Mutations in a minibinder for a PTS EIIB type-2 domain

The starting design is a 68-residue helical minibinder that rests its second and third helices against the target, a PTS EIIB type-2 domain-containing protein. All effects described here are evaluated at the interface of computer-predicted structures, and none is measured.

Target sequence: MLKIVTVCGAGVGSSMMMRLFTQQILDDAKIEATVDAADIGSVDPNSYDILITTSDFADTLRDSTAKIIRIDNMMDKAYLKEQVLAAIEA

Starting binder sequence: SYVMAVRRLIAAVPESNDLDALMERAVTTIERAKRRGASEEDMEELYDLALELHGVAVRVHAERRANQ

The predicted pose of the binder on its target:
């Protein structure tokens, strides 16, 4: 089973919002995965298959074993969907 | 209604001392609405409100950080 984590900066629950939207995409596509939300300071990136994050953190996390999806515009849901589905299929 | 509950959370952002908790309340409310079979129209509005809430929370957070 795929393990996905959302990591977004700003300390305002951005990772939780990204988790919410990612879970919606997975449910609509009927894909089974676990989706967690984490802060950059507490995440273990090597525990996940896919990291969804922002440009601010993508460079910090680039040494991890996970695939990194960069999302800078949460309002672009179509882009998020495209990136999530592409990463799963790759 | 779930929509009104999330709108109240958006209005509370400027006065909240714990934006992470406020965001968690919003996410929990939206997940509950989905489990209880809220209409497709309500769910679409709830997801749009989640984006609005996030935008307001980010602006308030940035303003608070700049003032420290």
């Amino acid at each position: 089973m795929l393990k996905i984590v959302t990591v977004c900066g700003a300390g305002v629950g951005s990772s939780m919002m990204m988790r919410l939207f990612t879970q919606q995409i997975l449910d609509d596509a009927k894909i089974e995965a676990t989706v967690d939300a984490a802060d950059i300071g507490s995440v273990d990136p090597n525990s996940y298959d896919i990291l969804i994050t922002t440009s601010d953190f993508a460079d910090t996390l680039r040494d991890s074993t996970a695939k990194i999806i960069r999302i800078d515009n949460m309002m672009d849901k179509a882009y998020l969907k495209e990136q999530v589905l592409a990463a799963i299929e790759a | 209604s779930y929509v009104m509950a999330v709108r109240r959370l958006i209005a509370a952002v400027p006065e909240s001392n714990d934006l992470d908790a406020l965001m968690e309340r919003a996410v929990t409310t939206i997940e509950r609405a989905k489990r209880r079979g809220a209409s497709e129209e309500d769910m679409e509005e709830l997801y749009d409100l989640a984006l609005e809430l996030h935008g307001v929370a980010v602006r308030v957070h940035a303003e608070r950080r700049a003032n420290q």

Binder helix 2 runs from the target loop at V12 and G13 along the helix bearing M16, M17 and L20, with binder E31 and K34 forming salt bridges to target R19 and D27. Binder helix 3 covers target S14, F21, M74 and M75. Every mutation is in the binder, and each candidate is compared with the baseline, the best design up to that point.

The first candidate combines D20Q and M23F. D20 hydrogen-bonds to the backbone of target V12 and G13, while M23 lies against target G13 and M17. The predicted effect is negative. F23 adds contact with target V12, but Q20 keeps only the G13 bond and binder L19 loses V12. The rigid ring may displace its neighbors, or the loop may prefer a carboxylate.

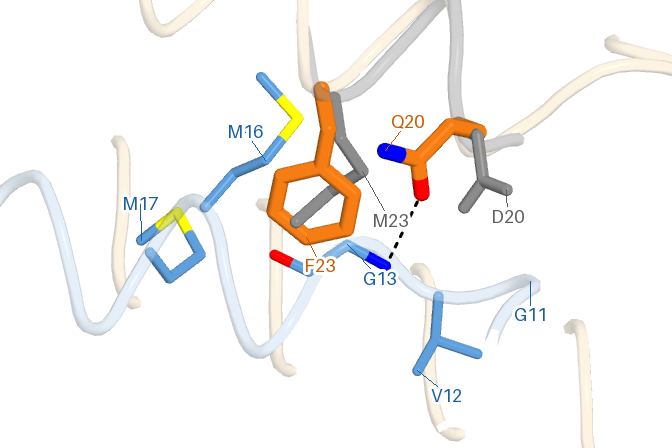
M23F and D20Q near target V12, G13 and M17, with old side chains gray, new ones orange and target residues blue. Here and below, any dashes link polar atoms that lie close in one sampled model; a bond that most other predictions lack is treated as absent in the text.

E31D and D48E change the lengths of two acids, which pair with target R19 and K77 respectively. The combination is predicted to be tolerated, with no real gain, and the baseline stays. D31 retains its salt bridge, whereas E48 only grazes target K77 and binder H54 loses some contact with target S14. The K77 bridge therefore appears dispensable.

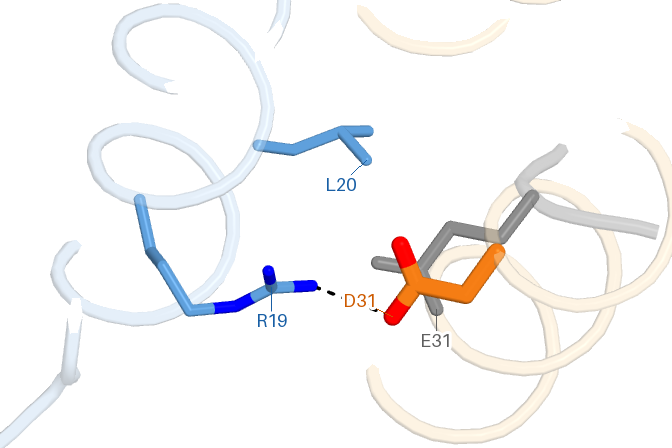
E31D beside target R19 and L20.

V27W, E31Y and H61V replace a valine touching target M16, M17 and L20, the acid paired with target R19, and a histidine against target V12. This candidate comes out far behind in the prediction. No reliable binding arrangement emerges, so the cause is uncertain, although tryptophan may be too large for the space between the helices.

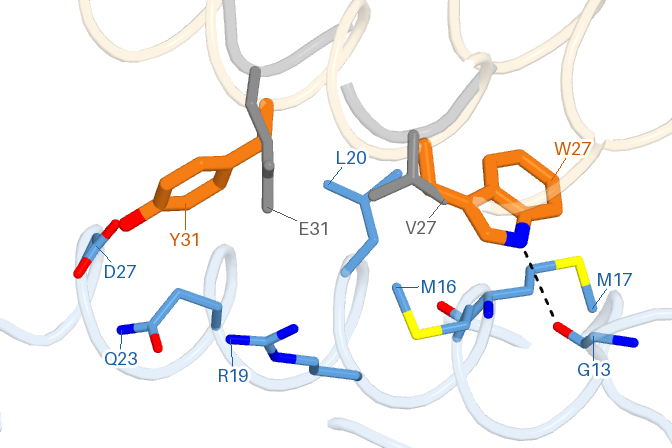
V27W and E31Y near target M16, M17, R19 and L20.

H54W and H61R both lie on helix 3. H54 hydrogen-bonds to target S14 and touches M17 and M74, and H61 rests on target V12. The pair is computed to be favorable and becomes the baseline. W54 keeps the S14 bond while extending to target M18, F21 and M75, and R61 hydrogen-bonds to the backbone of target A10. The indole plausibly fills a methionine-rich hollow more completely, though either mutation could supply the gain.

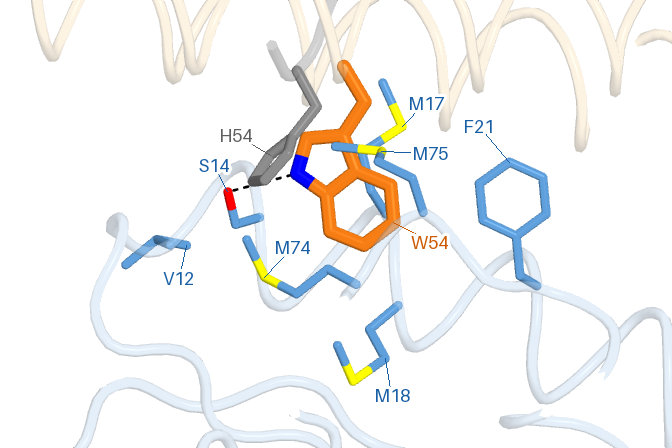
H54W among target S14, M17, M18, F21, M74 and M75.

Next, E31Q alters the partner of target R19, and V58M lengthens a side chain touching target M75. The mutations are expected to hurt. Q31 makes no lasting contact, and M58 meets target A10 instead of M75. Since the shorter acid is tolerated at position 31, the lost charge is a likely contributor.

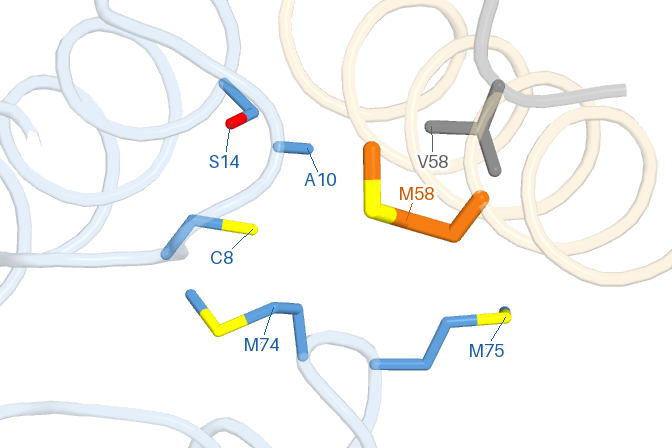
V58M near target A10, M74 and M75.

D20E, R32E and G55I change an aspartate bonded to the target G13 backbone, an arginine with no persistent target contact, and a glycine that skims target M75. The prediction is unfavorable. E20 trades its bond for contact with target V12, and E32 remains uninvolved. I55 reaches target M75, but binder W54 loses both that contact and its S14 bond, suggesting that added bulk crowds the tryptophan.

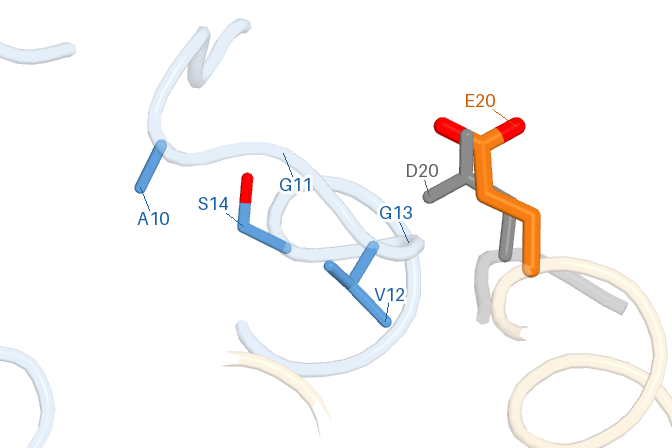
D20E beside target G11, V12, G13 and S14.

D20E appears again with I30T and A50I. D20 bonds to target G13, I30 touches target L20, and A50 scarcely reaches target M17, L20 and F21. This set is predicted to be advantageous, and all three mutations enter the baseline. I50 now sits against all three of those hydrophobic residues, and T30 retains target L20. E20 moves to target M16, close to the like-charged D39. Filling the gap at position 50 is the most plausible benefit, although it is not tested alone.

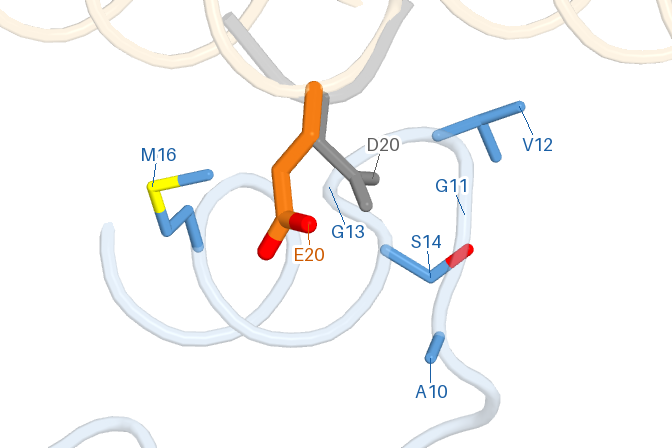
D20E near target V12, G13 and M16.

M23I, T30M and K34Y alter the helix 2 residues that meet target G13 and M17, L20, and D27, respectively. The predicted effect is strongly negative, and the binder cannot be placed with confidence. Branching near the target glycine or removal of the salt bridge could be responsible, but no contacts are available to decide.

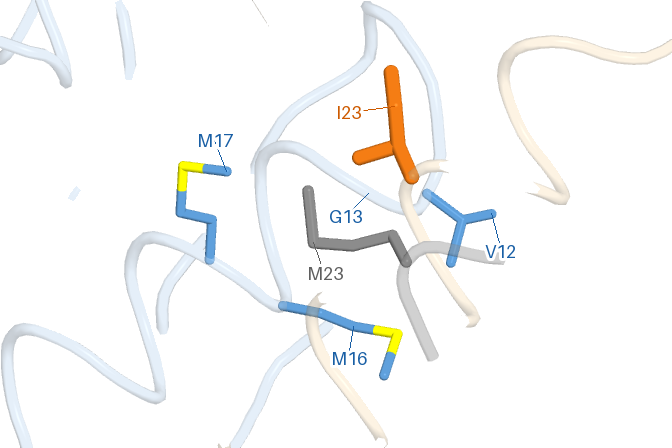
M23I near target V12, G13, M16 and M17.

In the next candidate, L19T, E24W and I50L replace side chains touching target V12, target M16, and the target M17, L20 and F21 patch. They are computed to be highly unfavorable. W24 gains target V12 and binder E20 bonds to the G13 and S14 backbone, but T19 disengages. L50 loses target L20, as do binder V27 and T30. The new loop contacts apparently fail to offset the uncovering of that leucine.

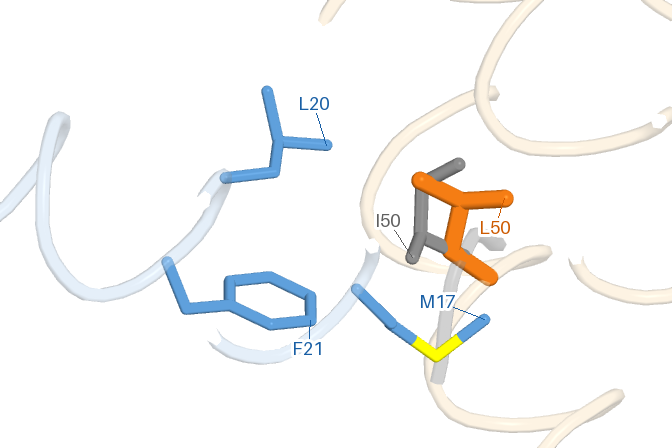
I50L against target M17, L20 and F21.

Y47Q and W54Y change two aromatics: Y47 covers target L20, F21 and Q24, while W54 bonds to target S14 and touches M17, M74 and M75. The candidate comes out about level in the prediction, leaving the baseline in place. Q47 gives up target L20 but hydrogen-bonds to K77. Y54 loses the S14 bond, keeps the methionine contacts and adds target V12. A large ring may thus matter more at position 54 than that particular bond.

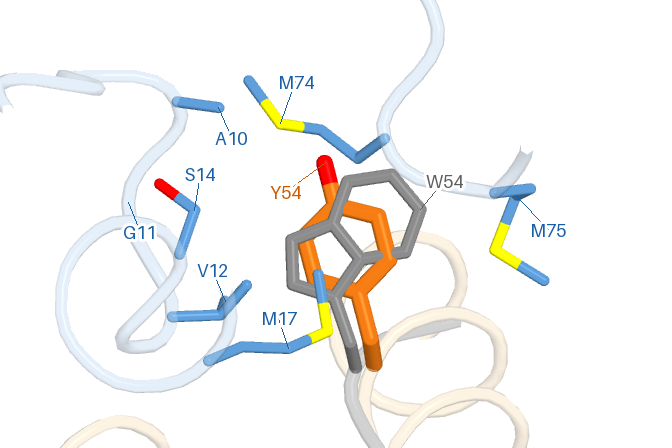
W54Y among target V12, S14, M17, M74 and M75.

L19F and L51R replace one leucine on target V12 and another among target M17, F21 and M75. The pair is predicted to be very damaging. F19 makes no stable contact, R51 approaches target K77, and binder W54 loses its S14 bond. Putting a positive charge in a hydrophobic patch beside a lysine probably costs both burial and electrostatic fit.

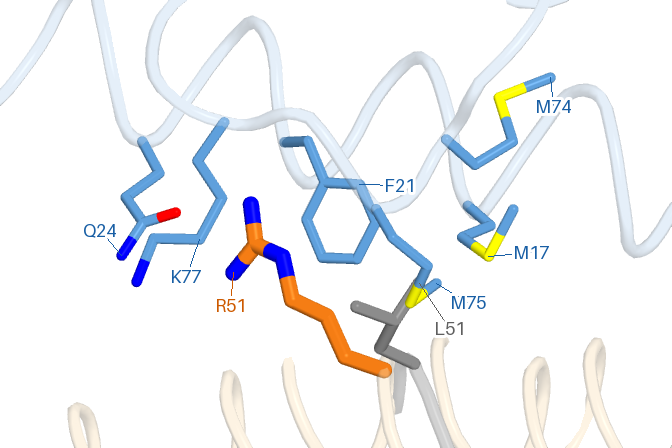
L51R near target F21, M75 and K77.

M23F is now paired with Y47G, changing the methionine over target G13 and M17 and the tyrosine over target L20, F21 and Q24. These mutations are expected to hurt greatly. F23 again adds target V12, but G47 hardly reaches the target, and the hydrogen bonds from binder W54 and R61 disappear. Glycine removes surface coverage and may also loosen helix 3.

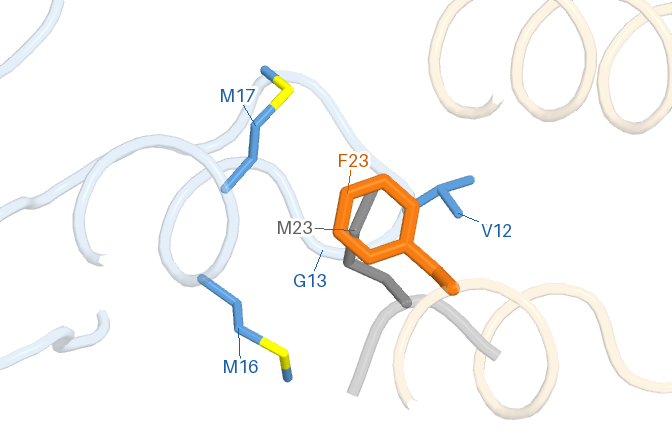
M23F beside target V12, G13, M16 and M17.

L19G, K34L and V58A affect a leucine touching target V12, the lysine paired with target D27, and a valine now only brushing V12. The result is computed to be strongly unfavorable, with no dependable model of the complex. Losing contacts at both ends of helix 2 is a possible explanation.

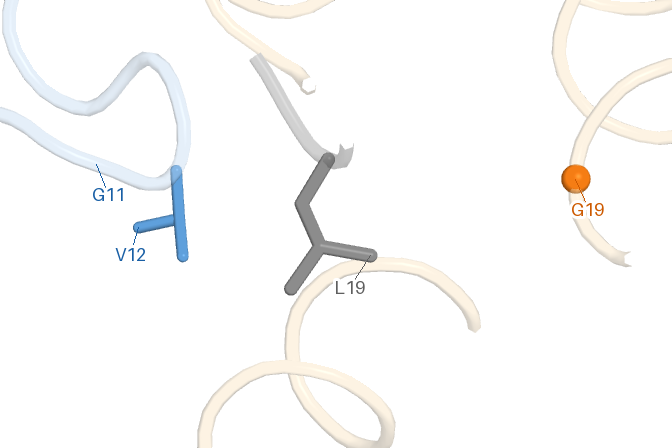
L19G near target G11 and V12, with the variant overlaid on the earlier design's pose.

E20K and Y47K introduce lysines where E20 touches target M16 near D39 and where Y47 covers target L20, F21 and Q24. The candidate falls far behind in the prediction, and its placement is unresolved. K20 might in principle complement target D39, but K47 could bring positive charge near target K77. Neither effect can be confirmed.

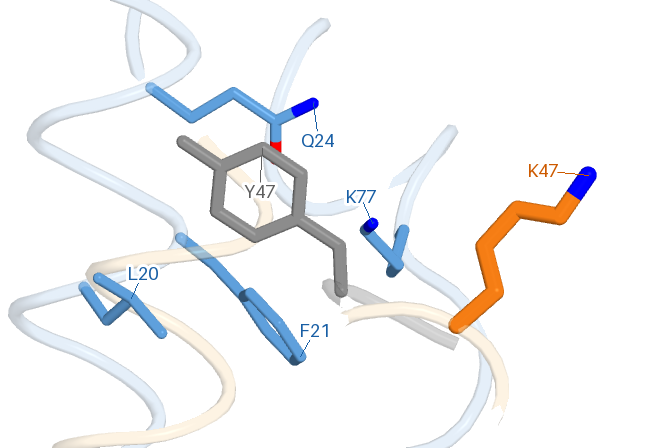
Y47K near target L20, F21, Q24 and K77, with the variant overlaid on the earlier design's pose.

L19E, E20I and E24K rework the start of helix 2, where L19 touches target V12 and both glutamates touch target M16. The predicted effect is severely negative. Again the binder finds no well-defined position. Replacing a hydrophobic contact with a charge may contribute, but the individual effects remain unknown.

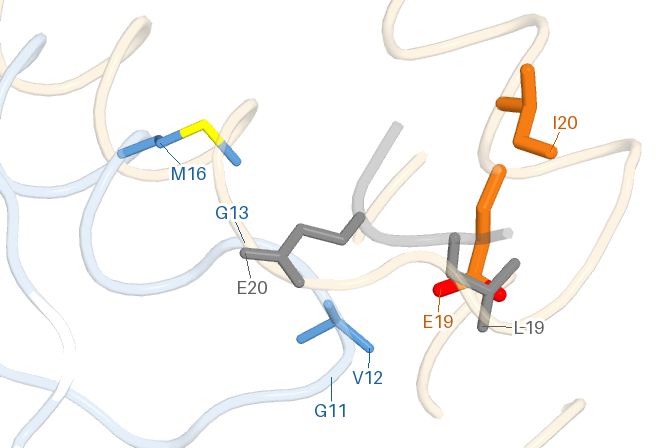
E20I and L19E near target V12, G13 and M16, with the variant overlaid on the earlier design's pose.

E31N, K34R and Y47R change the partners of target R19 and D27, together with the tyrosine over target L20, F21 and Q24. The set is predicted to be damaging. R34 preserves the D27 bridge, and both new arginines hydrogen-bond to target Q24. However, N31 loses the R19 bridge, and target L20 loses contact with binder positions 27 and 47. The added polar bonds seem insufficient compensation.

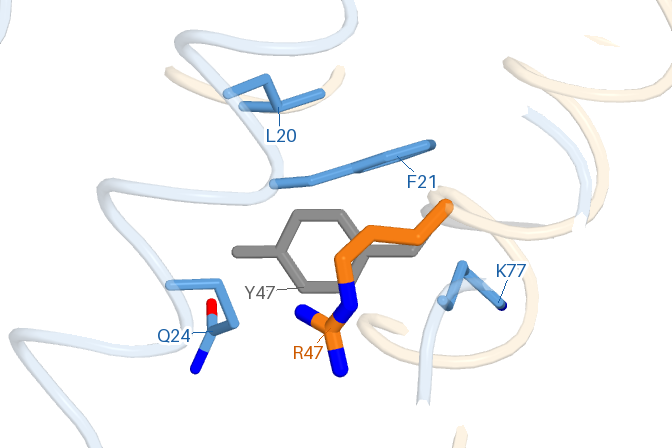
Y47R beside target L20, F21, Q24 and K77.

E31R, L51I and R61Q replace the acid paired with target R19, the leucine among target M17, F21 and M75, and the arginine bonded to target A10. They are expected to hurt substantially. R31 faces the like-charged R19, I51 exchanges target M17 for K77, and Q61 loses the backbone bond. Charge repulsion fits the other results at position 31, though all three changes may contribute.

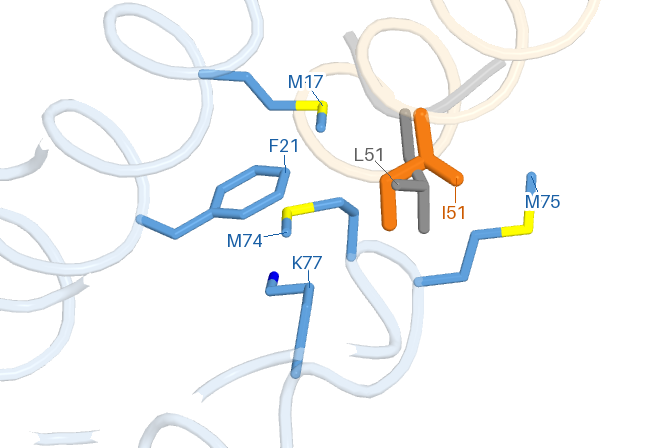
L51I near target M17, F21, M75 and K77.

L19I, E24A and Y47N alter residues touching target V12, target M16, and target L20, F21 and Q24, respectively. The predicted effect is negative. I19 loses V12, A24 retains M16, and N47 keeps F21 and bonds to Q24. Binder E20 moves onto the target loop while positions 27, 31 and 47 leave target L20, suggesting a shift that exposes hydrophobic surface.

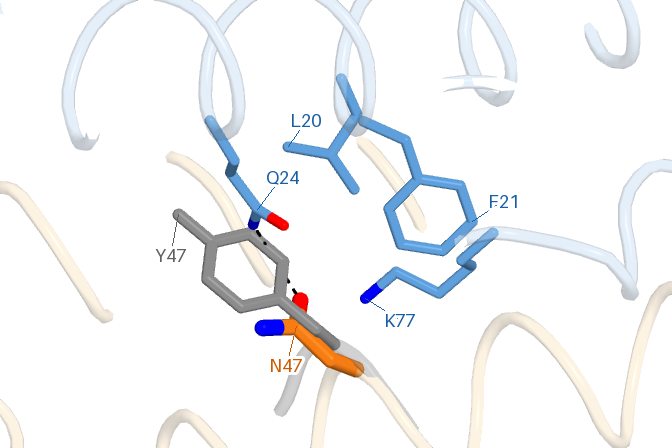
Y47N near target L20, F21 and Q24.

L19F, I50A and A57S change two residues touching target V12 and, at position 50, the isoleucine against target M17, L20 and F21. This candidate comes out behind in the prediction. F19 and S57 make no sustained contact, and A50 reaches only target M17. The loss is consistent with isoleucine filling a useful space, although the V12 contacts vanish at the same time.

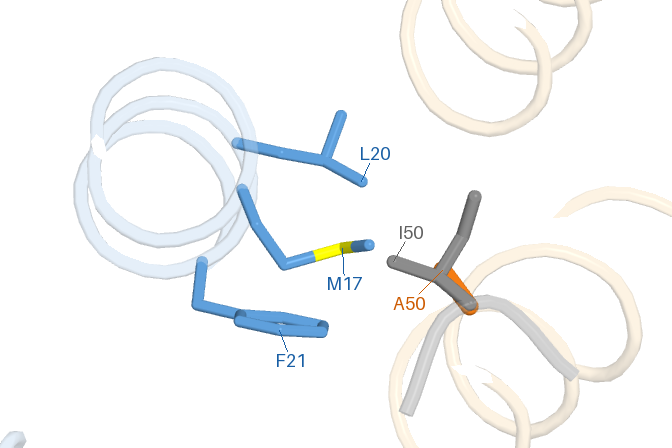
I50A beside target M17, L20 and F21.

The best design overall carries D20E, I30T, A50I, H54W and H61R. It comes out far ahead of the starting design in the prediction, and its interface is modelled with confidence.

Final binder sequence: SYVMAVRRLIAAVPESNDLEALMERAVTTTERAKRRGASEEDMEELYDLILELWGVAVRVRAERRANQ

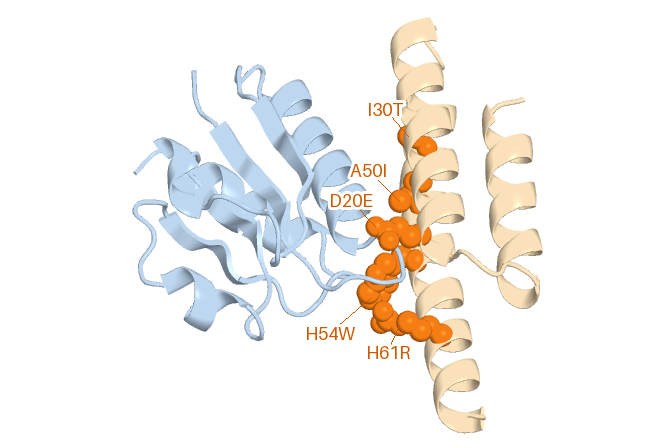
The final complex, with the target pale blue, the binder pale orange and side chains that differ from the start as orange spheres.

For this target, the predictions favor close hydrophobic coverage of M17, L20, F21, M74 and M75, flanked by complementary charges. On binder helix 3, that means isoleucine at 50, leucine at 51 and a large aromatic at 54, either tryptophan or possibly tyrosine. Position 47 suits tyrosine, with glutamine tolerated alongside Y54, and arginine at 61 can reach the backbone of target A10. On helix 2, the favored pattern is leucine at 19 against target V12, methionine at 23 over G13 and M17, and compact residues at 27 and 30 against L20. An acid at 31 complements target R19, and lysine at 34 pairs with target D27.

Because the mutations come in groups, these individual preferences remain inferences. The predictions argue against positive charge near target R19 or K77, extra bulk at binder positions 27 and 55, glycine at 19 or 47, and new polar bonds gained at the cost of uncovering target L20.